The target is a three-helix bundle dimerization domain-containing protein from Rhodococcus sp. B50.

Target sequence: MSDIYTDHEAHGLERAVASLVQQFPQLPETVVRQAVAEAVRAYQGRPIREFIPLFVERRARRALAADSH

Starting nanobody, numbered sequentially along the chain: QVQLVESGGGLVQAGGSLKVSCAASGRTSGISATAWFRQAPGKEREFVSGILRDGRTVYADSVKGRFTISRDNTKNTVSLQMDSLKPEDTAVYYCAAFVYDSDRGDYRNDFDYWGQGTQVTVSS

Folding the sequences together gives this model.
Amino acid sequence: MSDIYTDHEAHGLERAVASLVQQFPQLPETVVRQAVAEAVRAYQGRPIREFIPLFVERRARRALAADSH
Amino acid sequence: QVQLVESGGGLVQAGGSLKVSCAASGRTSGISATAWFRQAPGKEREFVSGILRDGRTVYADSVKGRFTISRDNTKNTVSLQMDSLKPEDTAVYYCAAFVYDSDRGDYRNDFDYWGQGTQVTVSS
Repeated sequence: MSDIYTDHEAHGLERAVASLVQQFPQLPETVVRQAVAEAVRAYQGRPIREFIPLFVERRARRALAADSH
Repeated sequence: QVQLVESGGGLVQAGGSLKVSCAASGRTSGISATAWFRQAPGKEREFVSGILRDGRTVYADSVKGRFTISRDNTKNTVSLQMDSLKPEDTAVYYCAAFVYDSDRGDYRNDFDYWGQGTQVTVSS
């Protein structure tokens, strides 16, 4: 079931997951999704929701990059 | 790595219009979003408007319908057209850029590069 007409933030977050999976092919998707979920919690109170997927992807990427050493 | 310079600020009467512009230089190809913030005396900096790499625009509720953000990729310039100005729009307007590959910033200050600001004053 898709909320494609009302759910721009969720759609953007799934695109962030897909992008990170491609950037870290050695990591399980579950690890990527956990990093995204943790990043999302950092932005729960932010009023500018259209930027959230962009901010979340970068924050999650930095977390995954730090762990993949 | 990115420098941002605002211009176009000034004094305008209530109901008037003004356009502020943000010129980016340096490694501008990494900019994923550009935004305008403003800060009035004694107040915290607040978001005004932004434009994402894919062209989507964002506006604070207080400026929707009055302000229009636009981007000229040829000149690496993001502009904010401000119509129907009110005295409460008086502030220093700051341009800010988000760079996806940057190692700057933290989640509390998401934008990595900031200009020095341009003053907009709306008289009643």

All structures and binding outcomes here are predictions from modeled complexes, not measurements.

The first trial is L52F+S102A+D110G. Our model suggests that it leaves recognition of the target about the same. In CDR2, F52 adds target L54 to an existing contact with F51. In CDR3, A102 keeps its backbone hydrogen bond to target R62, while G110 gives up a hydrogen bond to target Y43 and a salt bridge to R46. New contacts elsewhere may offset these losses. The starting design remains the incumbent.

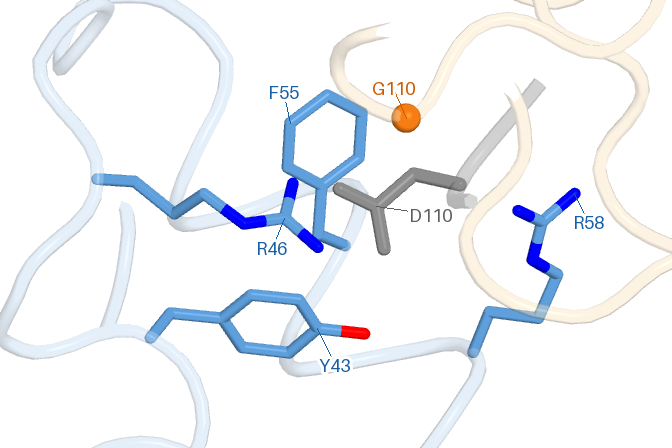
D110G beside target Y43, R46, F55 and R58, with the old side chain gray, the new orange and target residues blue. Here and below, any dashes link polar atoms that lie close in one sampled model; the description keeps to bonds found in a majority of the models.

Variant F98H+Y107P, in CDR3, is predicted to be affinity-enhancing. Histidine packs against target L54, F55 and R58 as phenylalanine did, while proline loses the tyrosine's contact with target R59. The contacts do not explain the gain, although proline might stiffen the loop. This variant becomes the incumbent.

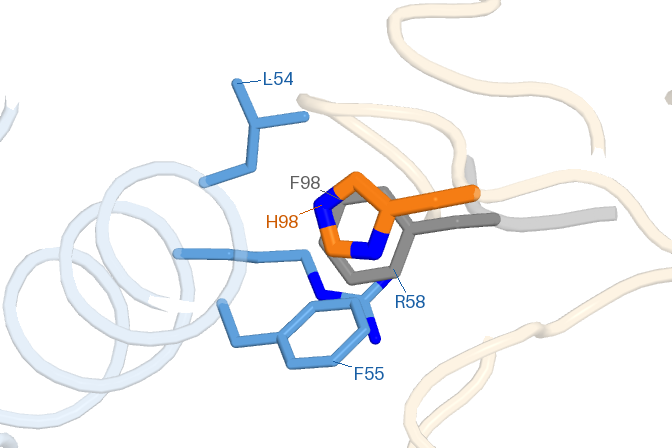
F98H beside target L54, F55 and R58.

With S32E+N109D+D112Q installed, the nanobody is expected to be a superior binder. E32 in CDR1 still rests on target L54. Q112 trades a salt bridge with target R58 for packing, and D109, like binder S102 and R104, gains a backbone hydrogen bond to that arginine. Although two other backbone bonds disappear, this closer hold on R58 may account for the improvement. All three replacements carry forward.

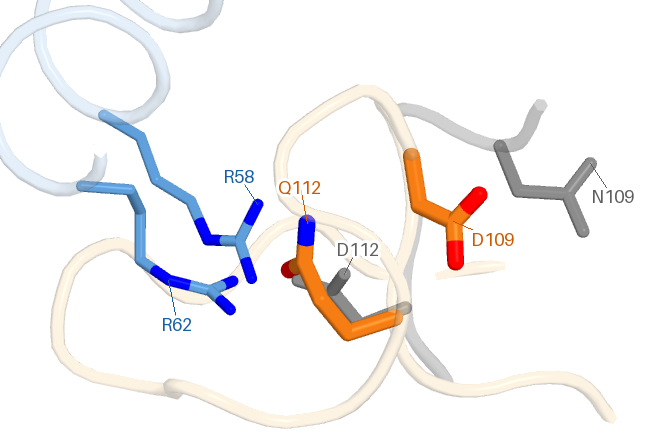
D112Q and N109D beside target R58 and R62.

Our model suggests that V58L+H98D+D106Y severely hinders recognition, leaving no reliable pose. In the incumbent, which stays, V58 sits against target I48, E50 and F51, while D106 is peripheral. Leucine may crowd the first site, and aspartate at 98 puts a charge against the nonpolar target L54 and F55.

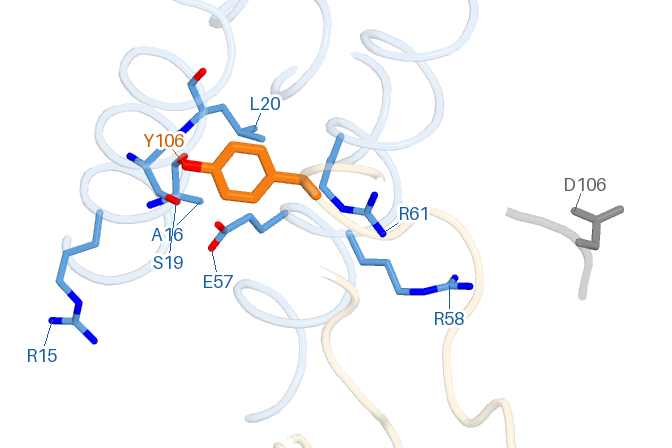
D106Y on the incumbent's pose, near target R15, S19, E57, R58 and R61.

Variant S102Y+F111M is predicted to be strongly affinity-lowering and is discarded. No convincing complex forms. Methionine removes the ring that lay against target F55, and tyrosine adds bulk where the loop backbone bonded to target R58. Either could be responsible.

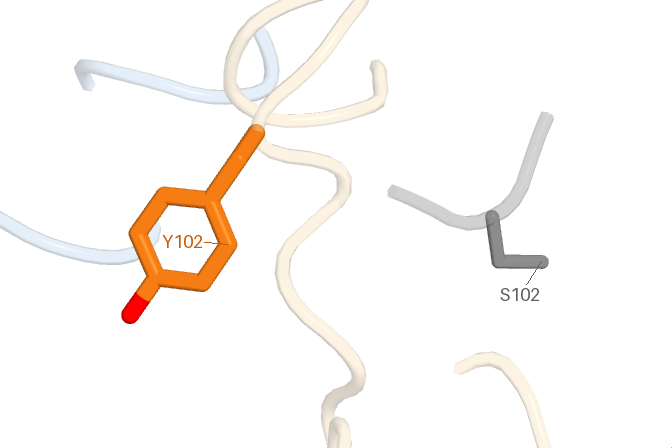
S102Y on the incumbent's pose, with no target residue close enough to draw.

With V58T+D103E+Q112F installed, the model expects a far inferior binder and cannot place it confidently. Threonine brings a hydroxyl to a largely nonpolar contact, glutamate lengthens the side chain paired with target R61 and R62, and phenylalanine replaces the glutamine against target R58. Their effects cannot be separated, and the incumbent stands.

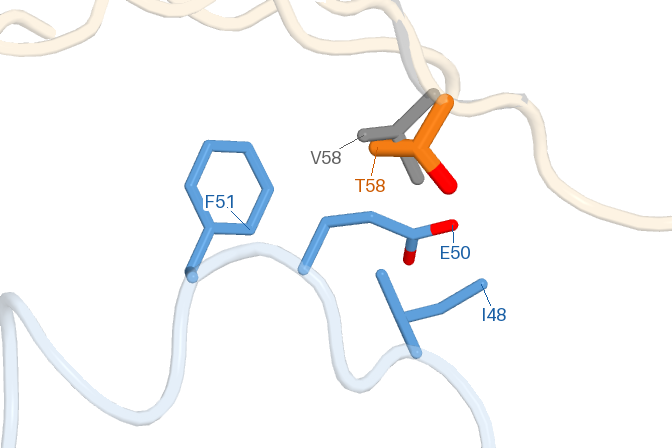
V58T on the incumbent's pose, beside target I48, E50 and F51.

Our model suggests that S102Y+R108K greatly weakens recognition, so it is dropped. The binding mode becomes uncertain. Lysine keeps the charge of R108, which packed and hydrogen-bonded against target R59. A second loss involving Y102 casts suspicion on bulk there, though it is never tested alone.

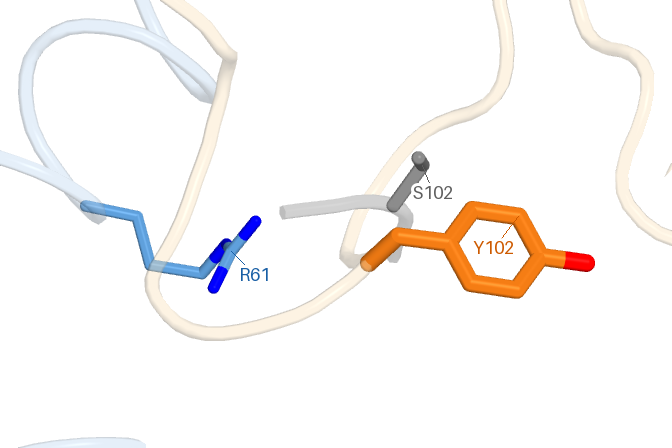
S102Y on the incumbent's pose, near target R61.

Variant L52F+F111Y is predicted to lower affinity sharply and is set aside. It has no dependable pose. Binder L52 contacted target F51, and F111 contacted target F55. Since F52 was tolerated in the first trial, the new hydroxyl at 111 is the likelier problem, although the surrounding sequence now differs.

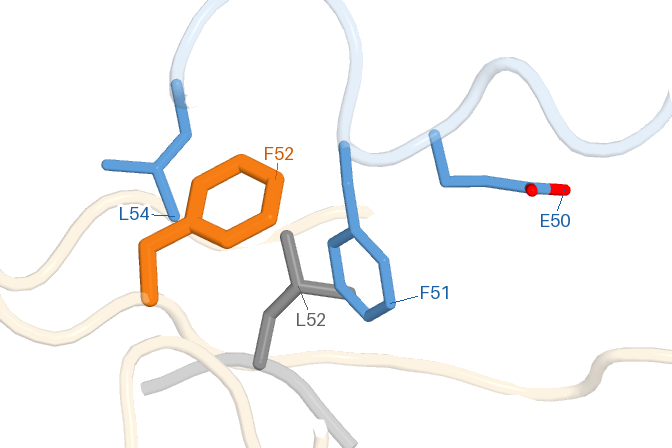
L52F beside target E50, F51 and L54.

With E32F+D110I+F111I installed, binding is expected to be much poorer, and the incumbent is retained. The model finds no credible arrangement. A ring replaces the glutamate beside target L54, I110 cannot make polar bonds to target Y43 and R46, and I111 offers target F55 no aromatic face. Greater hydrophobicity alone appears insufficient.

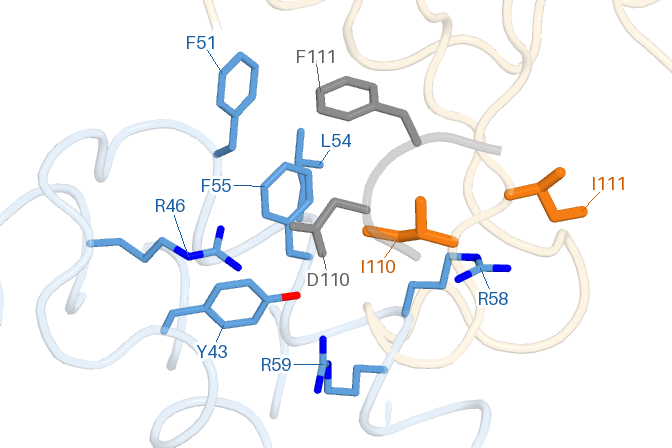
D110I and F111I on the incumbent's pose, near target Y43, R46, F51 and F55.

Our model suggests that Y59W+R104Q+D110R badly impairs recognition, and it is not kept. No pose is well supported. Binder Y59 only grazed target I48, and R104 bonded to target R58 through its backbone. The clearest chemical conflict is at 110, where arginine would face target R46 and could turn attraction into repulsion.

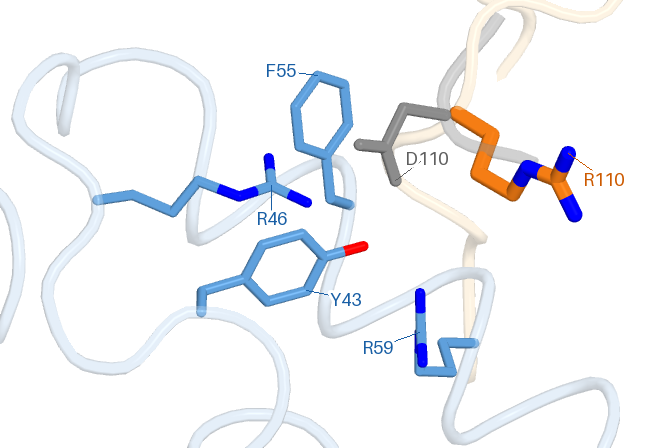
D110R on the incumbent's pose, near target Y43, R46, F55 and R59.

Variant L52A+D106E is predicted to be markedly affinity-lowering. The nanobody shifts: A52 meets target L54 instead of F51, binder F47 and V58 lose target I48, and E106 remains marginal. A new salt bridge from binder R56 to target E57 apparently cannot compensate. Leucine may help seat the nonpolar patch, and the incumbent keeps it.

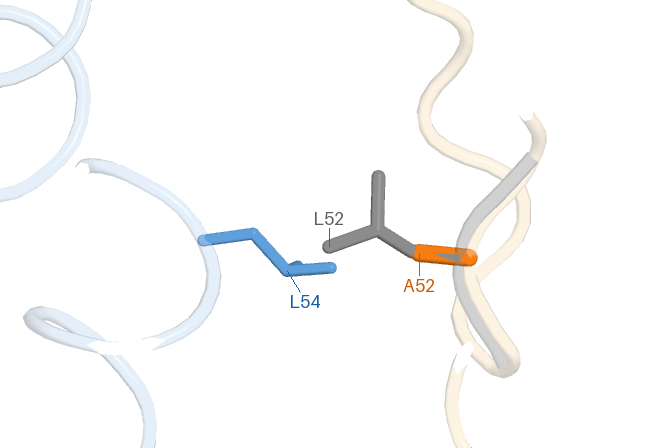
L52A beside target L54, with the old binder laid onto the new pose.

With L52N+H98K+R104Y installed, the model expects a much weaker binder, with no settled pose. Asparagine puts a polar group against target F51, lysine brings positive charge toward target R58, and tyrosine alters the loop segment bonded to that arginine. Any of these could contribute, and none is adopted.

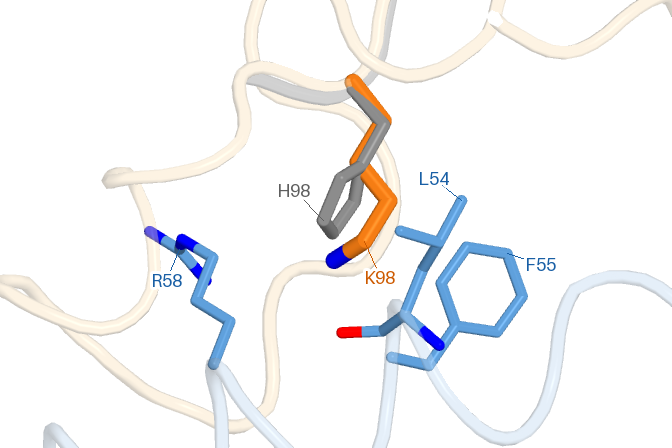
H98K on the incumbent's pose, beside target L54, F55 and R58.

Our model suggests that V58L+Y100N+D110L greatly hinders recognition, so the incumbent is unchanged. The complex cannot be modeled confidently. Asparagine probably cannot span the contacts of binder Y100 with target Q23, E57, R58 and R61. Leucine at 110 forfeits the salt bridge to target R46, and binder position 58 is again enlarged.

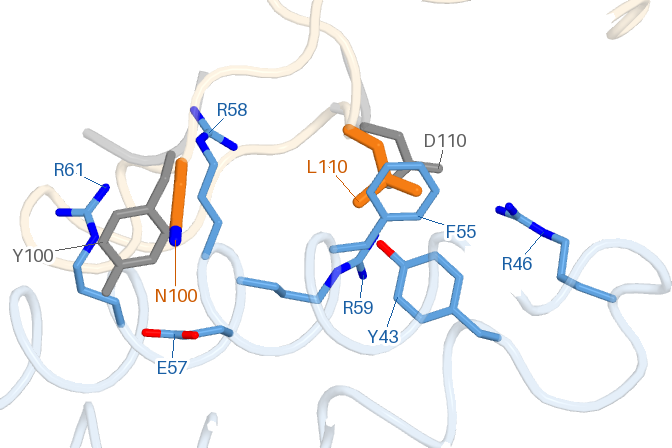
D110L and Y100N on the incumbent's pose, near target Y43, R46, E57 and R61.

Variant Y100K+S102D+D106R is predicted to be affinity-enhancing and becomes the incumbent. K100 exchanges the tyrosine's contacts for a salt bridge to target E57 and a hydrogen bond to S19. D102 keeps its backbone bond to target R58, and R106 adds another. Binder D101 now bonds to target Q23, and H98 to the backbone of target L54. This richer polar network plausibly explains the gain, which belongs to the replacements jointly.

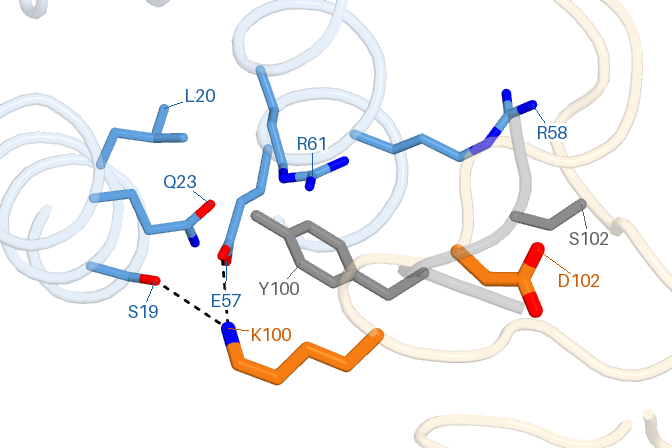
Y100K and S102D near target S19, Q23, E57, R58 and R61.

With K100Y+R104L+R106D installed, the nanobody is expected to bind far less well, and the incumbent holds. The pose moves. Y100 merely packs against target R58, without the lysine's polar bonds, while positions 104 and 106 lose steady contact. Two replacements restore earlier residues, but L104 prevents reading this as a simple reversal.

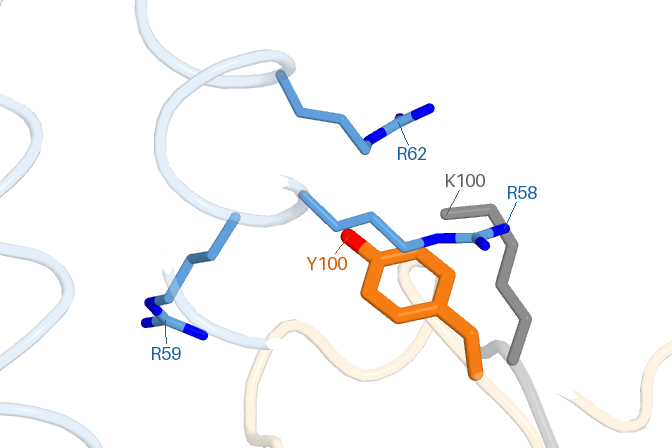
K100Y near target R58, R59 and R62, with the old binder laid onto the new pose.

Our model suggests that G50V+R104S+R108S severely hinders recognition, and it too is discarded. No trustworthy pose emerges. Valine may crowd the spot where binder G50 skims target F51. Serine at 108 removes a like charge near target R59, but any benefit is hidden, perhaps because the replacements disturb the shape of CDR3.

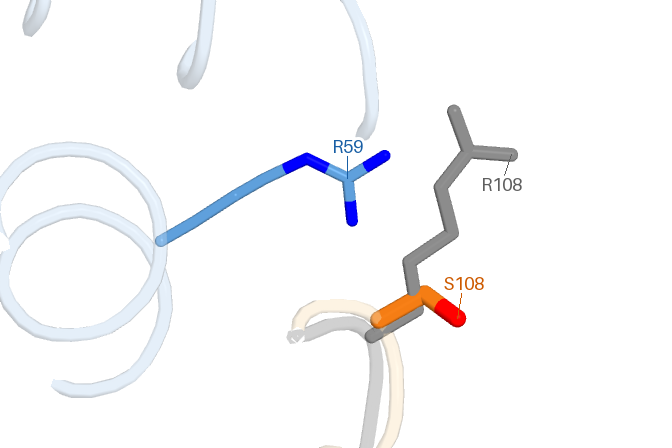
R108S on the incumbent's pose, near target R59.

The best design carries S32E+F98H+Y100K+S102D+D106R+Y107P+N109D+D112Q. It is predicted to bind far better than the starting nanobody, with moderate confidence in its interface.

Final sequence: QVQLVESGGGLVQAGGSLKVSCAASGRTSGIEATAWFRQAPGKEREFVSGILRDGRTVYADSVKGRFTISRDNTKNTVSLQMDSLKPEDTAVYYCAAHVKDDDRGRPRDDFQYWGQGTQVTVSS

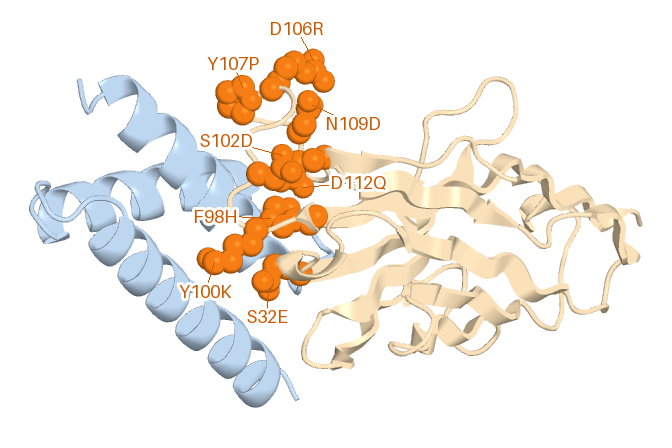
The final complex, with the target pale blue, the binder pale orange and changed side chains as orange spheres.

The predictions favor a binder that covers the target's nonpolar patch of I48, F51, L54 and F55 while surrounding R58 with backbone hydrogen bonds. On the binder, this means hydrophobic side chains at F47, L52, V58 and F111, a ring at 98, and a CDR3 shaped to present its backbone at 102, 104, 106, 107 and 109. Complementary charges complete the interface: K100 meets target E57, D101 and D103 meet target R61, and D110 meets target R46, although glycine at 110 is tolerated in one combination.

The predictions disfavor small or polar residues at binder position 52, aspartate or lysine at 98, tyrosine at 102, and bulky nonpolar or positive residues at 110. Every variant replacing binder V58, R104 or F111 also fares much worse. Because the replacements always come in groups, these cautions apply most firmly to the combinations tried.